# Nanobody design against Streptomyces ferrous iron transport protein A

Target sequence: MEPVRKKDIHMTIRYYLSFSMDPLMPREGEGDFNFFALGDGEINSTGGTVVRLDPGQQGSLDVCTSDTRYVRRLEVAELTPGTQLCVVNKGNVGLIEIRALPDPKAPSSYLTFDATIWRQAIRSQ

Starting nanobody, numbered sequentially like the target: QVQLQESGGGLVQAGGSLRLSCAASGSLVSKNTVTWYRQAPGKQREWVATMLSVGFKFYASSVEGRFTLSRDNAKNTVYLQMNSLKPEDTAVYYCNLLRGTVEYWGQGTQVTVSS

Predicted complex (target, then binder):
Amino acid sequence: MEPVRKKDIHMTIRYYLSFSMDPLMPREGEGDFNFFALGDGEINSTGGTVVRLDPGQQGSLDVCTSDTRYVRRLEVAELTPGTQLCVVNKGNVGLIEIRALPDPKAPSSYLTFDATIWRQAIRSQ
Amino acid sequence: QVQLQESGGGLVQAGGSLRLSCAASGSLVSKNTVTWYRQAPGKQREWVATMLSVGFKFYASSVEGRFTLSRDNAKNTVYLQMNSLKPEDTAVYYCNLLRGTVEYWGQGTQVTVSS
């Protein structure tokens, strides 16, 4: 299955990215990859898991499906530009590459990232 | 308990400016998420802007570039500076404070923008 890719996604708080819907764009609500208004900004996956890959580690479908370090959430403060995240939710796998983080000194803040999504990549067995 | 009081609303001509205040008691604006919503007659309440505890500021696309959040922690108050006001900005503006999973609401302040 070929992945769906989109670069330079800008996502504000209270929005999420659905891995299964087209077009691949943020929507208000919660789903596969969320940016919640909790604490200092929380990233999570409703019904799914997230892993932050090591610096220098290149994400792929194989890496994201074999990593066992999944957590339920991450804070924005735990991220830096260039961080790669694997998100697994209901058989879909997302590789998120952070491009820019919110800045408390900026007049307006966004989480900016690239997404590569493998749909239906994991089957329940 | 937690109480929020909005103020600063009023009647203003299009292109004008207003500054709304949300004064909080019973909880700190610097430790919680503070959000402005608005509701025009006959419409659903809509999100306007959110300030997180660390100072991240987020805006709805309809107001970005025109509205600015700030806060004064000594007065426990969040401000919404509204510039270049349009008749479409006419609404009751509500302040919301989220502490943990519990939301607290103010009574609202009316903003009316005449053409």

All structures and binding effects here are computed rather than measured, and they may be mistaken.

## 1. V54->S

The first mutant replaces a hydrophobic valine in the binder's CDR2 with a small, polar serine. The starting design, which is the first reference, has no reliable placement on the target, so V54 has no assignable contacts.

Swapping in V54->S is predicted to leave the nanobody a weaker binder. The mutant is not reliably placed either, so contacts cannot explain the drop, and the valine stays.

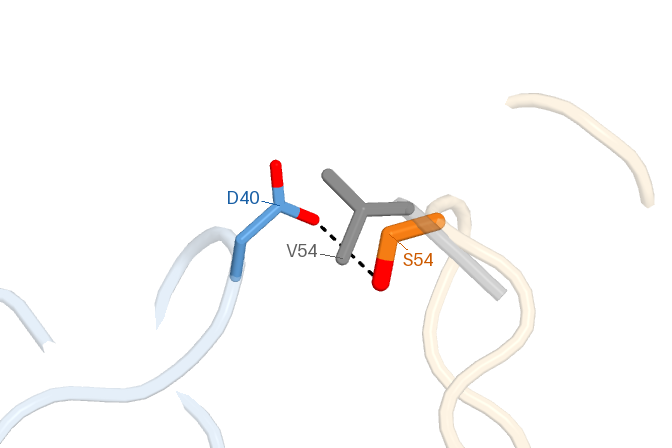
V54->S near target D40, with the old side chain in gray, the new one in orange and target residues in blue. Each close-up shows one of several predicted models, with close polar atoms joined by dashes; a bond that most other predictions lack is treated as absent in the text.

## 2. F56->K

This mutation trades an aromatic CDR2 residue, whose partners are also unknown, for a flexible, positively charged one.

The F56->K mutant is expected to bind the target less well than the reference. Its position remains uncertain. Losing hydrophobic surface may be the cost, but no contact confirms this.

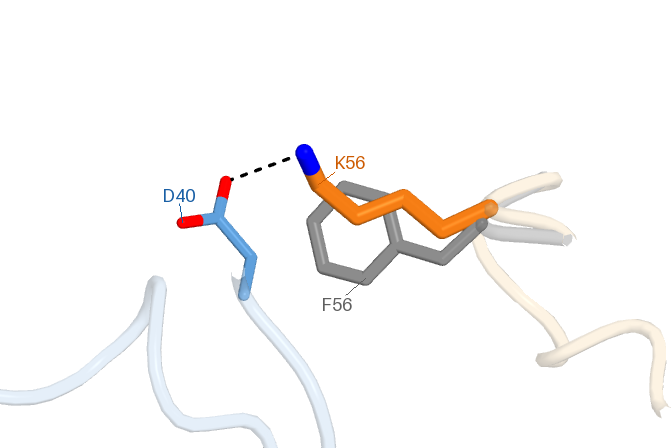
F56->K near target D40, with the old binder laid onto the new pose.

## 3. F58->L

Binder F58, further along CDR2 and likewise without defined contacts, becomes a smaller side chain that is still hydrophobic.

Taken on its own, F58->L appears to disfavor predicted binding. No dependable complex emerges to show why, and the starting design remains the reference.

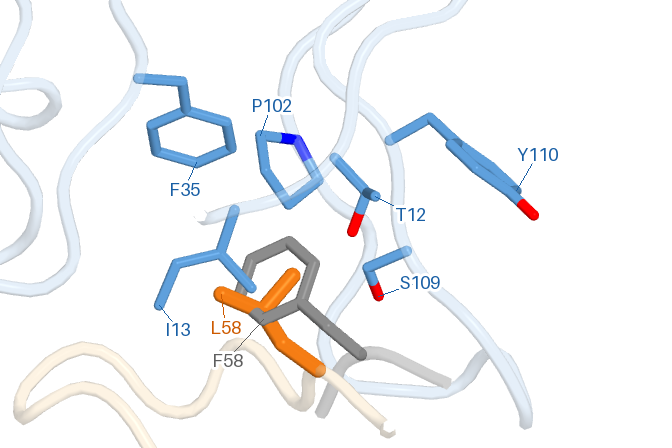
F58->L with target T12, I13, F35 and S109.

## 4. F56->L

The same substitution now goes in at binder position 56, where the phenylalanine has no established partner.

In summary, F56->L is a predicted improvement, and the mutant becomes the reference. The binder now has a credible pose, with L56 resting against target loop residues P102, D103 and P104. Proline rings offer nonpolar surface, which plausibly suits leucine better than lysine. Why phenylalanine does less well is unclear.

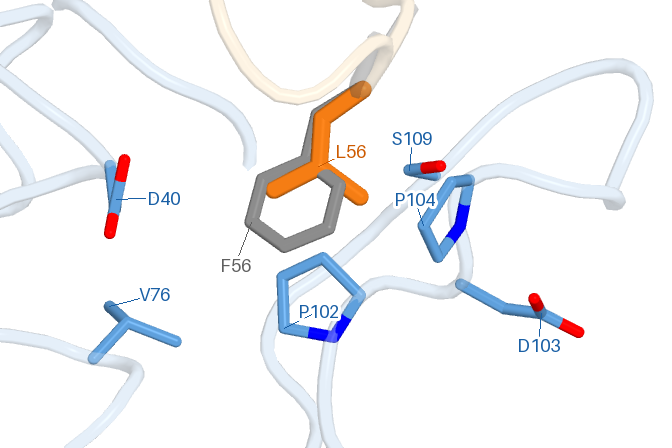
F56->L with target V76, P102, D103 and P104.

## 5. L52->N and F58->S

Two hydrophobic CDR2 residues become polar. In the reference, binder L52 lies against target A37 and D40, while binder F58 touches target T12, I13, F35 and S109.

The pair stands out as probably much tighter than the reference in the prediction, and both mutations carry forward. N52 keeps contact with target A37 and hydrogen bonds to the backbone of A37 and G39. S58 stays against target T12 and I13 and hydrogen bonds to the I13 backbone.

The surroundings adjust too. Binder W47 shifts from target I13 to E28, binder T50 shifts from I13 to R14, and binder L56 picks up I13. Binder Y37 loses its hydrogen bond to target R14. Short polar side chains likely help by pairing with exposed loop backbone, though neither mutation can be credited separately.

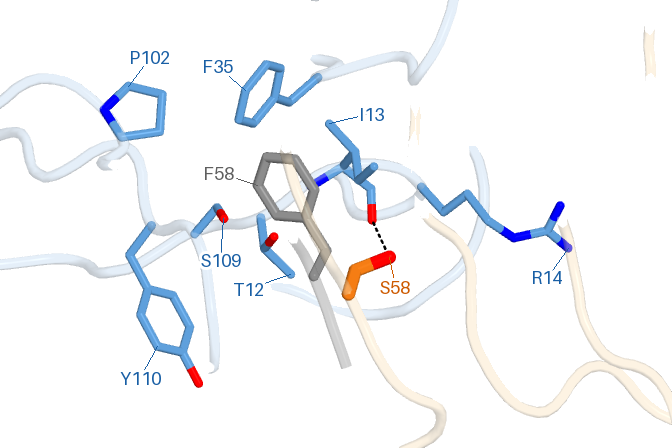
F58->S with target T12, I13, R14 and F35.

## 6. T33->V and L56->W

Binder T33, in CDR1, only grazes target A37, and valine replaces its hydroxyl with a methyl. Binder L56, enlarged here to tryptophan, sits among target I13, F35, P102, P104 and S109.

Predicted binding strength for this mutant is far lower than for the reference. The complex loses its defined arrangement, leaving no contacts to show whether one mutation or the combination is responsible. The reference is unchanged.

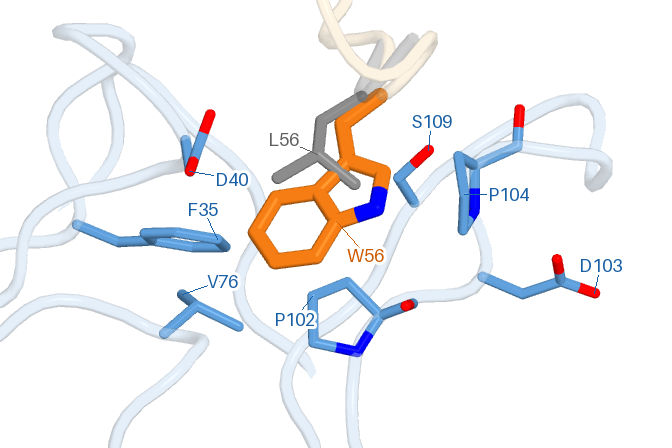
L56->W laid onto the earlier pose, with target F35, V76, P102 and P104.

## 7. S53->G and G55->I

This mutant removes one CDR2 side chain and adds another. Binder S53 brushes target G39, and binder G55 makes slight contact with target P104 and S109.

Introducing the two mutations is expected to make the nanobody a much weaker binder, and it can no longer be placed with certainty. Glycine allows backbone angles that branched isoleucine resists, so relocating it may distort the CDR2 turn. Neither mutation is kept.

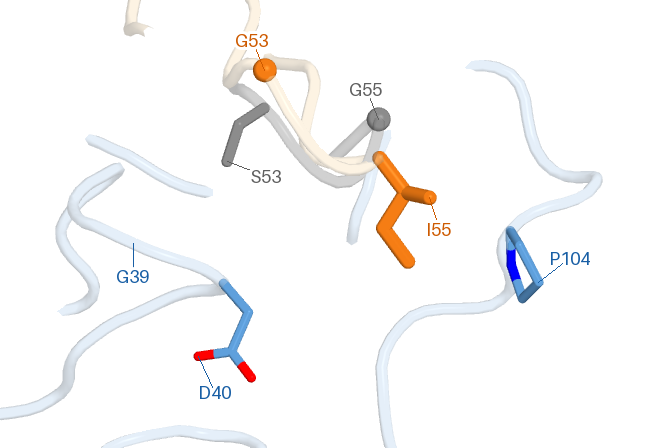
G55->I and S53->G with target G39, D40 and P104.

## 8. T33->R, L56->Y and K57->R

All three side chains grow. Binder T33 is at the margin of target A37, and binder L56 occupies the patch around target F35 and P102. Binder K57 uses its backbone to hydrogen bond with target T12 and S109, while its side chain lies along P107 and bonds to the backbone of P104 and A106.

The triple mutant is predicted to bind far worse, and no clear binding mode survives. Arginine keeps the charge at 57, but its broad, flat tip may not fit the backbone oxygens that receive lysine's compact amine. The other two mutations could also contribute.

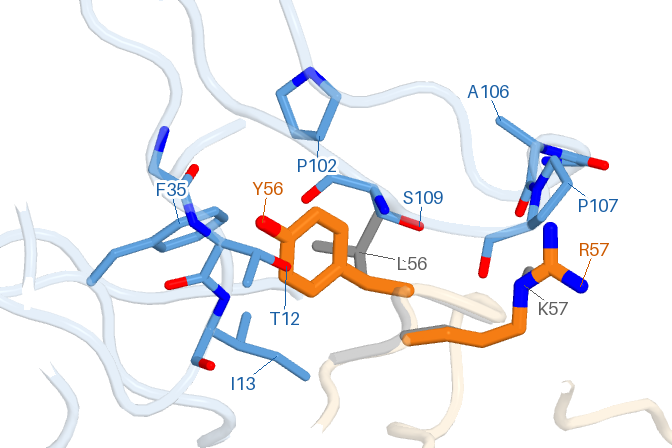
L56->Y and K57->R laid onto the earlier pose, with target F35, P102, A106, P107 and S109.

## 9. N52->T, L56->V and Y59->I

Three CDR2 positions receive beta-branched residues. Binder N52 bonds to the backbone of target A37 and G39, and binder L56 covers the nonpolar patch near target F35. Binder Y59 touches target S108, bonds to the P107 backbone, and uses its own backbone to bond with Y15.

Taken together, these mutations appear to disfavor binding strongly in the model, which finds no settled pose. Shorter side chains at 52 and 56 may fail to reach their partners, although the individual effects cannot be separated.

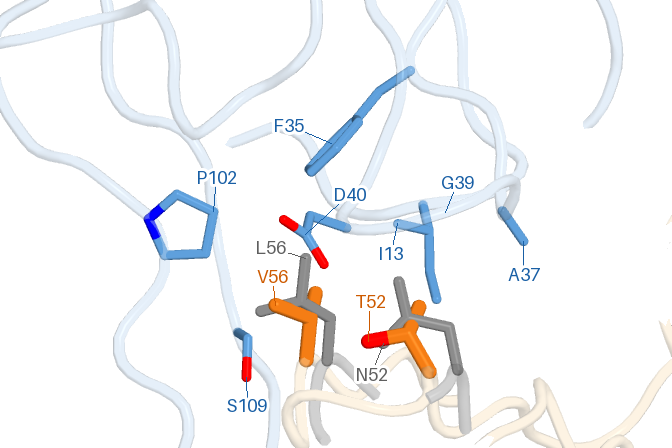
L56->V and N52->T with target I13, F35, A37 and G39.

## 10. T50->S and K57->R

Both CDR2 mutations are conservative. Binder T50 loses a methyl where it meets target R14, and arginine replaces the lysine that ties into the target loop from P104 to S109.

The predicted result for this pair is a large setback, with no trustworthy complex. K57->R recurs from mutant 8, which suggests that charge alone is insufficient there, but lost packing at 50 is also possible.

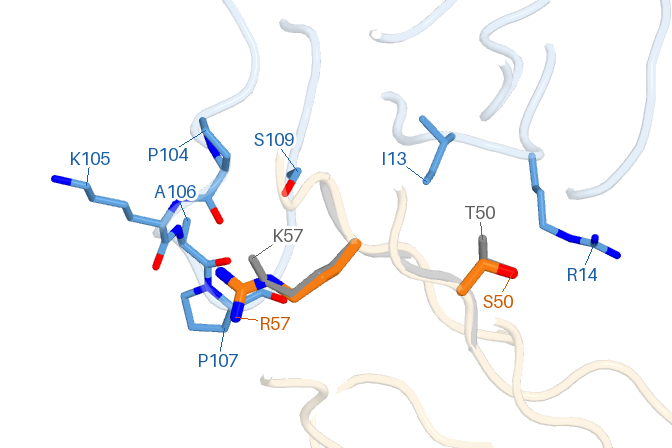
K57->R and T50->S laid onto the earlier pose, with target R14, P104, A106 and P107.

## 11. T50->E, G55->E and Y59->W

Glutamates replace binder T50, which rests on target R14, and binder G55, which skims target P104 and S109. Tryptophan replaces binder Y59 beside target P107 and S108.

This combination is flagged as probably far looser than the reference, and its computed placement is unresolved. E50 could in principle pair with target R14, but any such benefit may be outweighed by crowding or by the cost of burying charge.

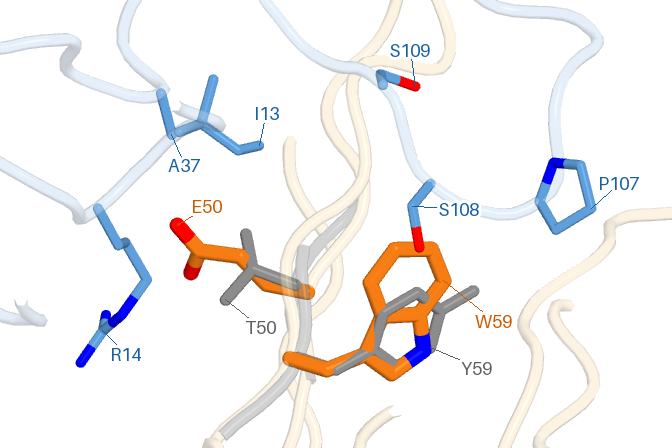
T50->E and Y59->W laid onto the earlier pose, with target R14, P107 and S108.

## 12. N52->L, V54->L and L56->W

CDR2 gains hydrophobic bulk. Binder N52, bonded to the backbone of target A37 and G39, reverts to leucine. Binder V54 leans on target D40, and binder L56 contacts target I13, F35, P102, P104 and S109.

Computed binding strength is higher than for the reference, and this mutant takes its place. L52 gives up the hydrogen bonds and nestles against target I13 and A37, while L54 stays on D40. W56 lets go of I13 but keeps the other partners, reaches the target helix at V76 and A77, and hydrogen bonds to the P102 backbone.

Elsewhere, binder Y37 regains its bond to target R14, binder S53 bonds to D40, and the backbone of binder S61 bonds to E28. Binder T50 loosens from target R14, and binder K57 loses its backbone bond to T12.

Tryptophan plausibly suits this patch by combining a wide nonpolar face with a hydrogen bond donor. Since it also appears in mutant 6, its value may depend on its neighbors, perhaps on L52 taking over target I13.

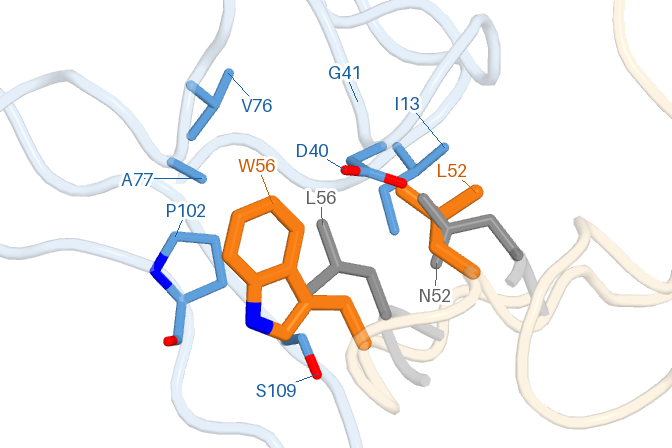
L56->W and N52->L with target I13, V76, A77 and P102.

## 13. T50->Q, W56->Y, K57->S and Y59->D

Four CDR2 positions change. Binder T50 lightly touches target I13, R14 and A37, and binder W56 spans the patch from target F35 to P102. Binder K57 and Y59 both hydrogen bond to the target loop around P107.

Making these swaps is predicted to leave a far weaker binder with no definite pose. Serine is too short to reproduce lysine's reach, and tyrosine lacks the indole NH, so losses at 56 and 57 are reasonable suspects.

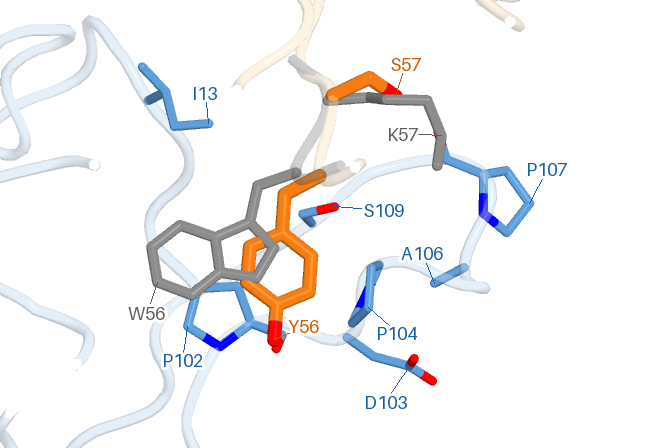
W56->Y and K57->S laid onto the earlier pose, with target P102, P104, A106 and P107.

## 14. L54->W and W56->K

Tryptophan replaces binder L54, which lies on target D40. Lysine replaces binder W56, whose partners include target F35, V76, A77 and P102.

This mutant is expected to bind much worse, and its orientation on the target is undetermined. As in mutant 2, lysine at 56 likely brings charge to a mostly nonpolar site. Added bulk at 54 may compound the problem.

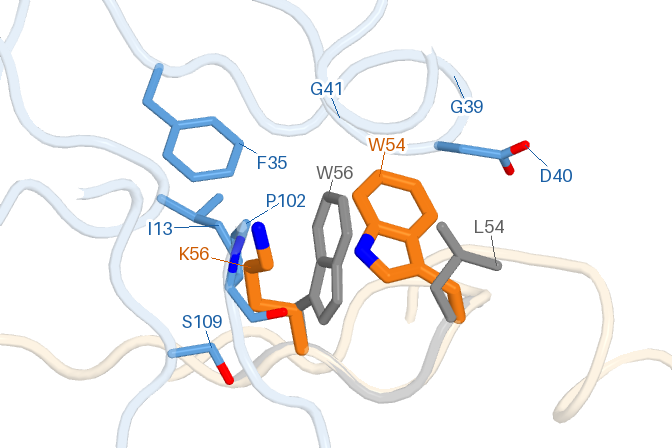
W56->K and L54->W laid onto the earlier pose, with target F35, D40 and P102.

## 15. G55->R and K57->R

Arginines go in on both sides of binder W56. Binder G55 only just meets target P104 and S109, while binder K57 bonds to target P104, A106 and S109.

As a pair, the mutations appear to weigh heavily against predicted binding, and no convincing complex forms. Every mutant that alters G55 or K57 fares badly, which suggests tight geometric demands, although neither position is changed alone.

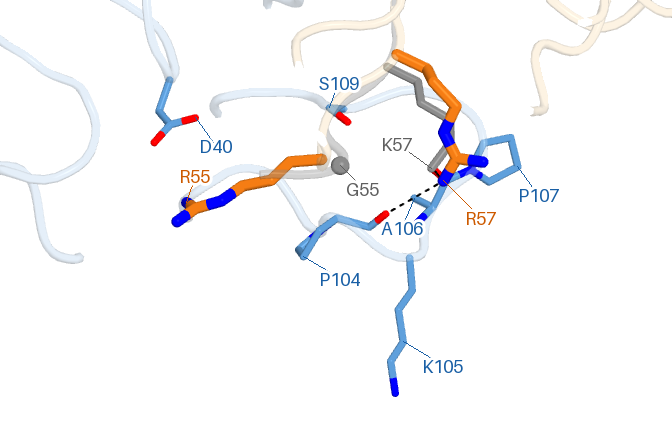
K57->R and G55->R with target P104, A106, P107 and S109.

## 16. T33->V

This CDR1 mutation from mutant 6 is now tested alone on the current reference, where binder T33 is in marginal contact with target A37 and G39.

The verdict on T33->V is a predicted neutral change, so the reference keeps threonine. V33 packs against target A37 and L38, and binder K31 gains contact with G39 and a backbone bond to D40. However, binder S53 loses its bond to target D40, and binder Y59 loses its backbone bond to Y15. These gains and losses seem to cancel.

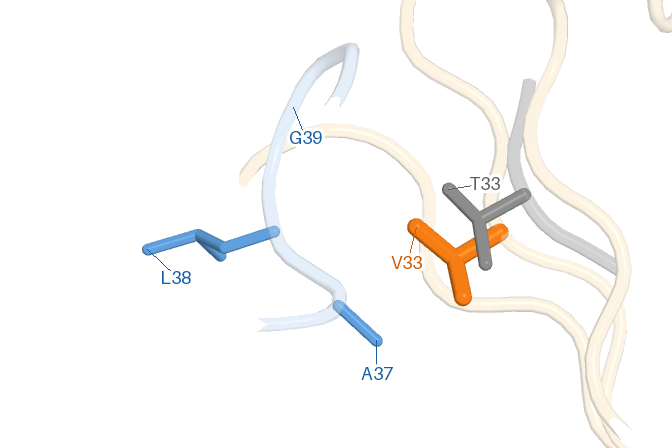
T33->V with target A37, L38 and G39.

## 17. L52->R and L54->V

Binder L52, seated on target I13 and A37, becomes long and charged. Binder L54, against target D40, returns to valine.

The prediction flags this mutant as probably much looser than the reference, with no dependable pose. Valine at 54 is compatible with earlier well-defined complexes, so the likelier cause is arginine in a snug, nonpolar spot.

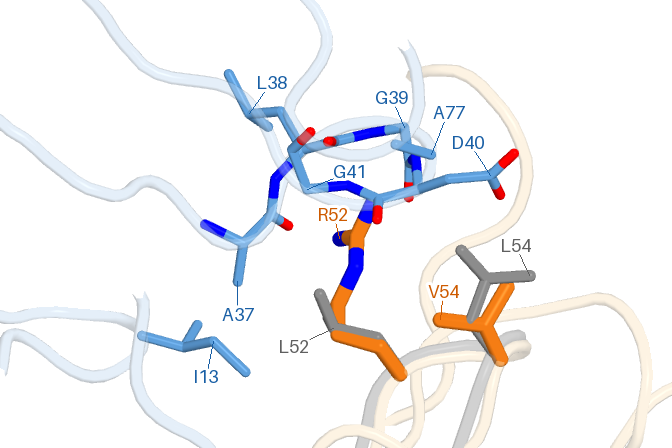
L52->R and L54->V laid onto the earlier pose, with target I13, A37 and D40.

## 18. N32->H, T35->N, Y59->T and L98->H

These mutations span all three CDRs. In CDR1, binder N32 has no consistent partner and binder T35 grazes target R14. In CDR2, binder Y59 contacts target Y15, P107 and S108. In CDR3, binder L98 brushes target A37 and L38.

Modelled binding strength is higher than for the reference, and all four mutations are kept. N35 hydrogen bonds to target R14. T59 retains the backbone bond to target Y15 but gives up P107 and S108, and neither histidine makes lasting contact. Binder K57 recovers its backbone bond to target T12, while binder E64 loses a bond to S108.

Asparagine's amide oxygen is a good acceptor for arginine, making N35 a plausible source of the gain, though no mutant isolates it.

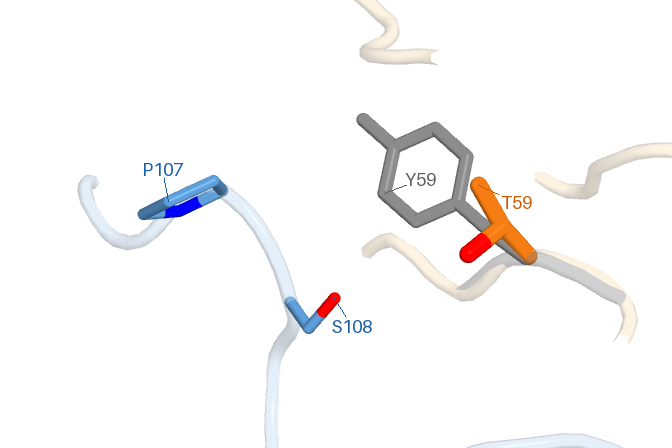
Y59->T with target P107 and S108.

## The best design and what the target wants

Mutant 18 is the best design overall, with a well-defined modelled interface and far better predicted binding than the start.

Final sequence: QVQLQESGGGLVQAGGSLRLSCAASGSLVSKHTVNWYRQAPGKQREWVATMLSLGWKSTASSVEGRFTLSRDNAKNTVYLQMNSLKPEDTAVYYCNLHRGTVEYWGQGTQVTVSS

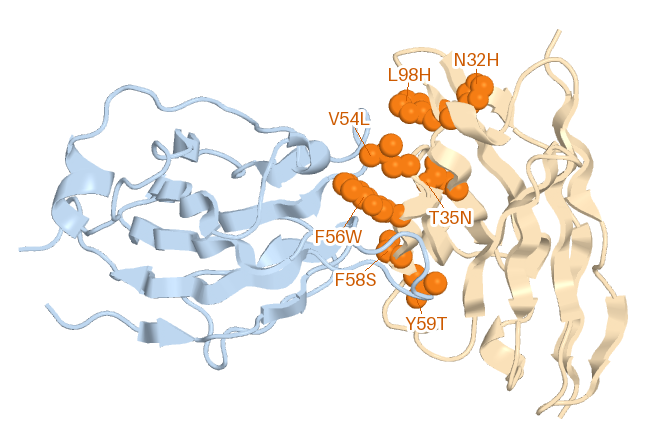
The final complex, with the target in pale blue, the binder in pale orange and side chains that differ from the start as orange spheres.

The predictions favor an interface carried by CDR2 and nearby framework. Binder position 56 needs a hydrophobic side chain for the patch formed by target F35, V76, A77, P102 and P104. Tryptophan serves in the best design, accompanied by leucines at 52, against target I13 and A37, and at 54, against target D40.

The remaining contacts are largely polar. Binder K57 engages the target backbone from P104 to S109, a small serine at 58 bonds to the target I13 backbone, and binder S53 bonds to target D40. Target R14 is met by neutral hydrogen bond partners at binder N35, Y37 and T50, with W47 packed alongside. Binder 59 needs only its backbone to bond with target Y15, while framework S61 bonds to target Y15 and E28, and E64 to target Y110.

The predictions argue against lysine at 56, arginine at 52 and replacing T50, G55 or K57, even conservatively. Most of these warnings come from combined mutations, so they are less certain for any single position.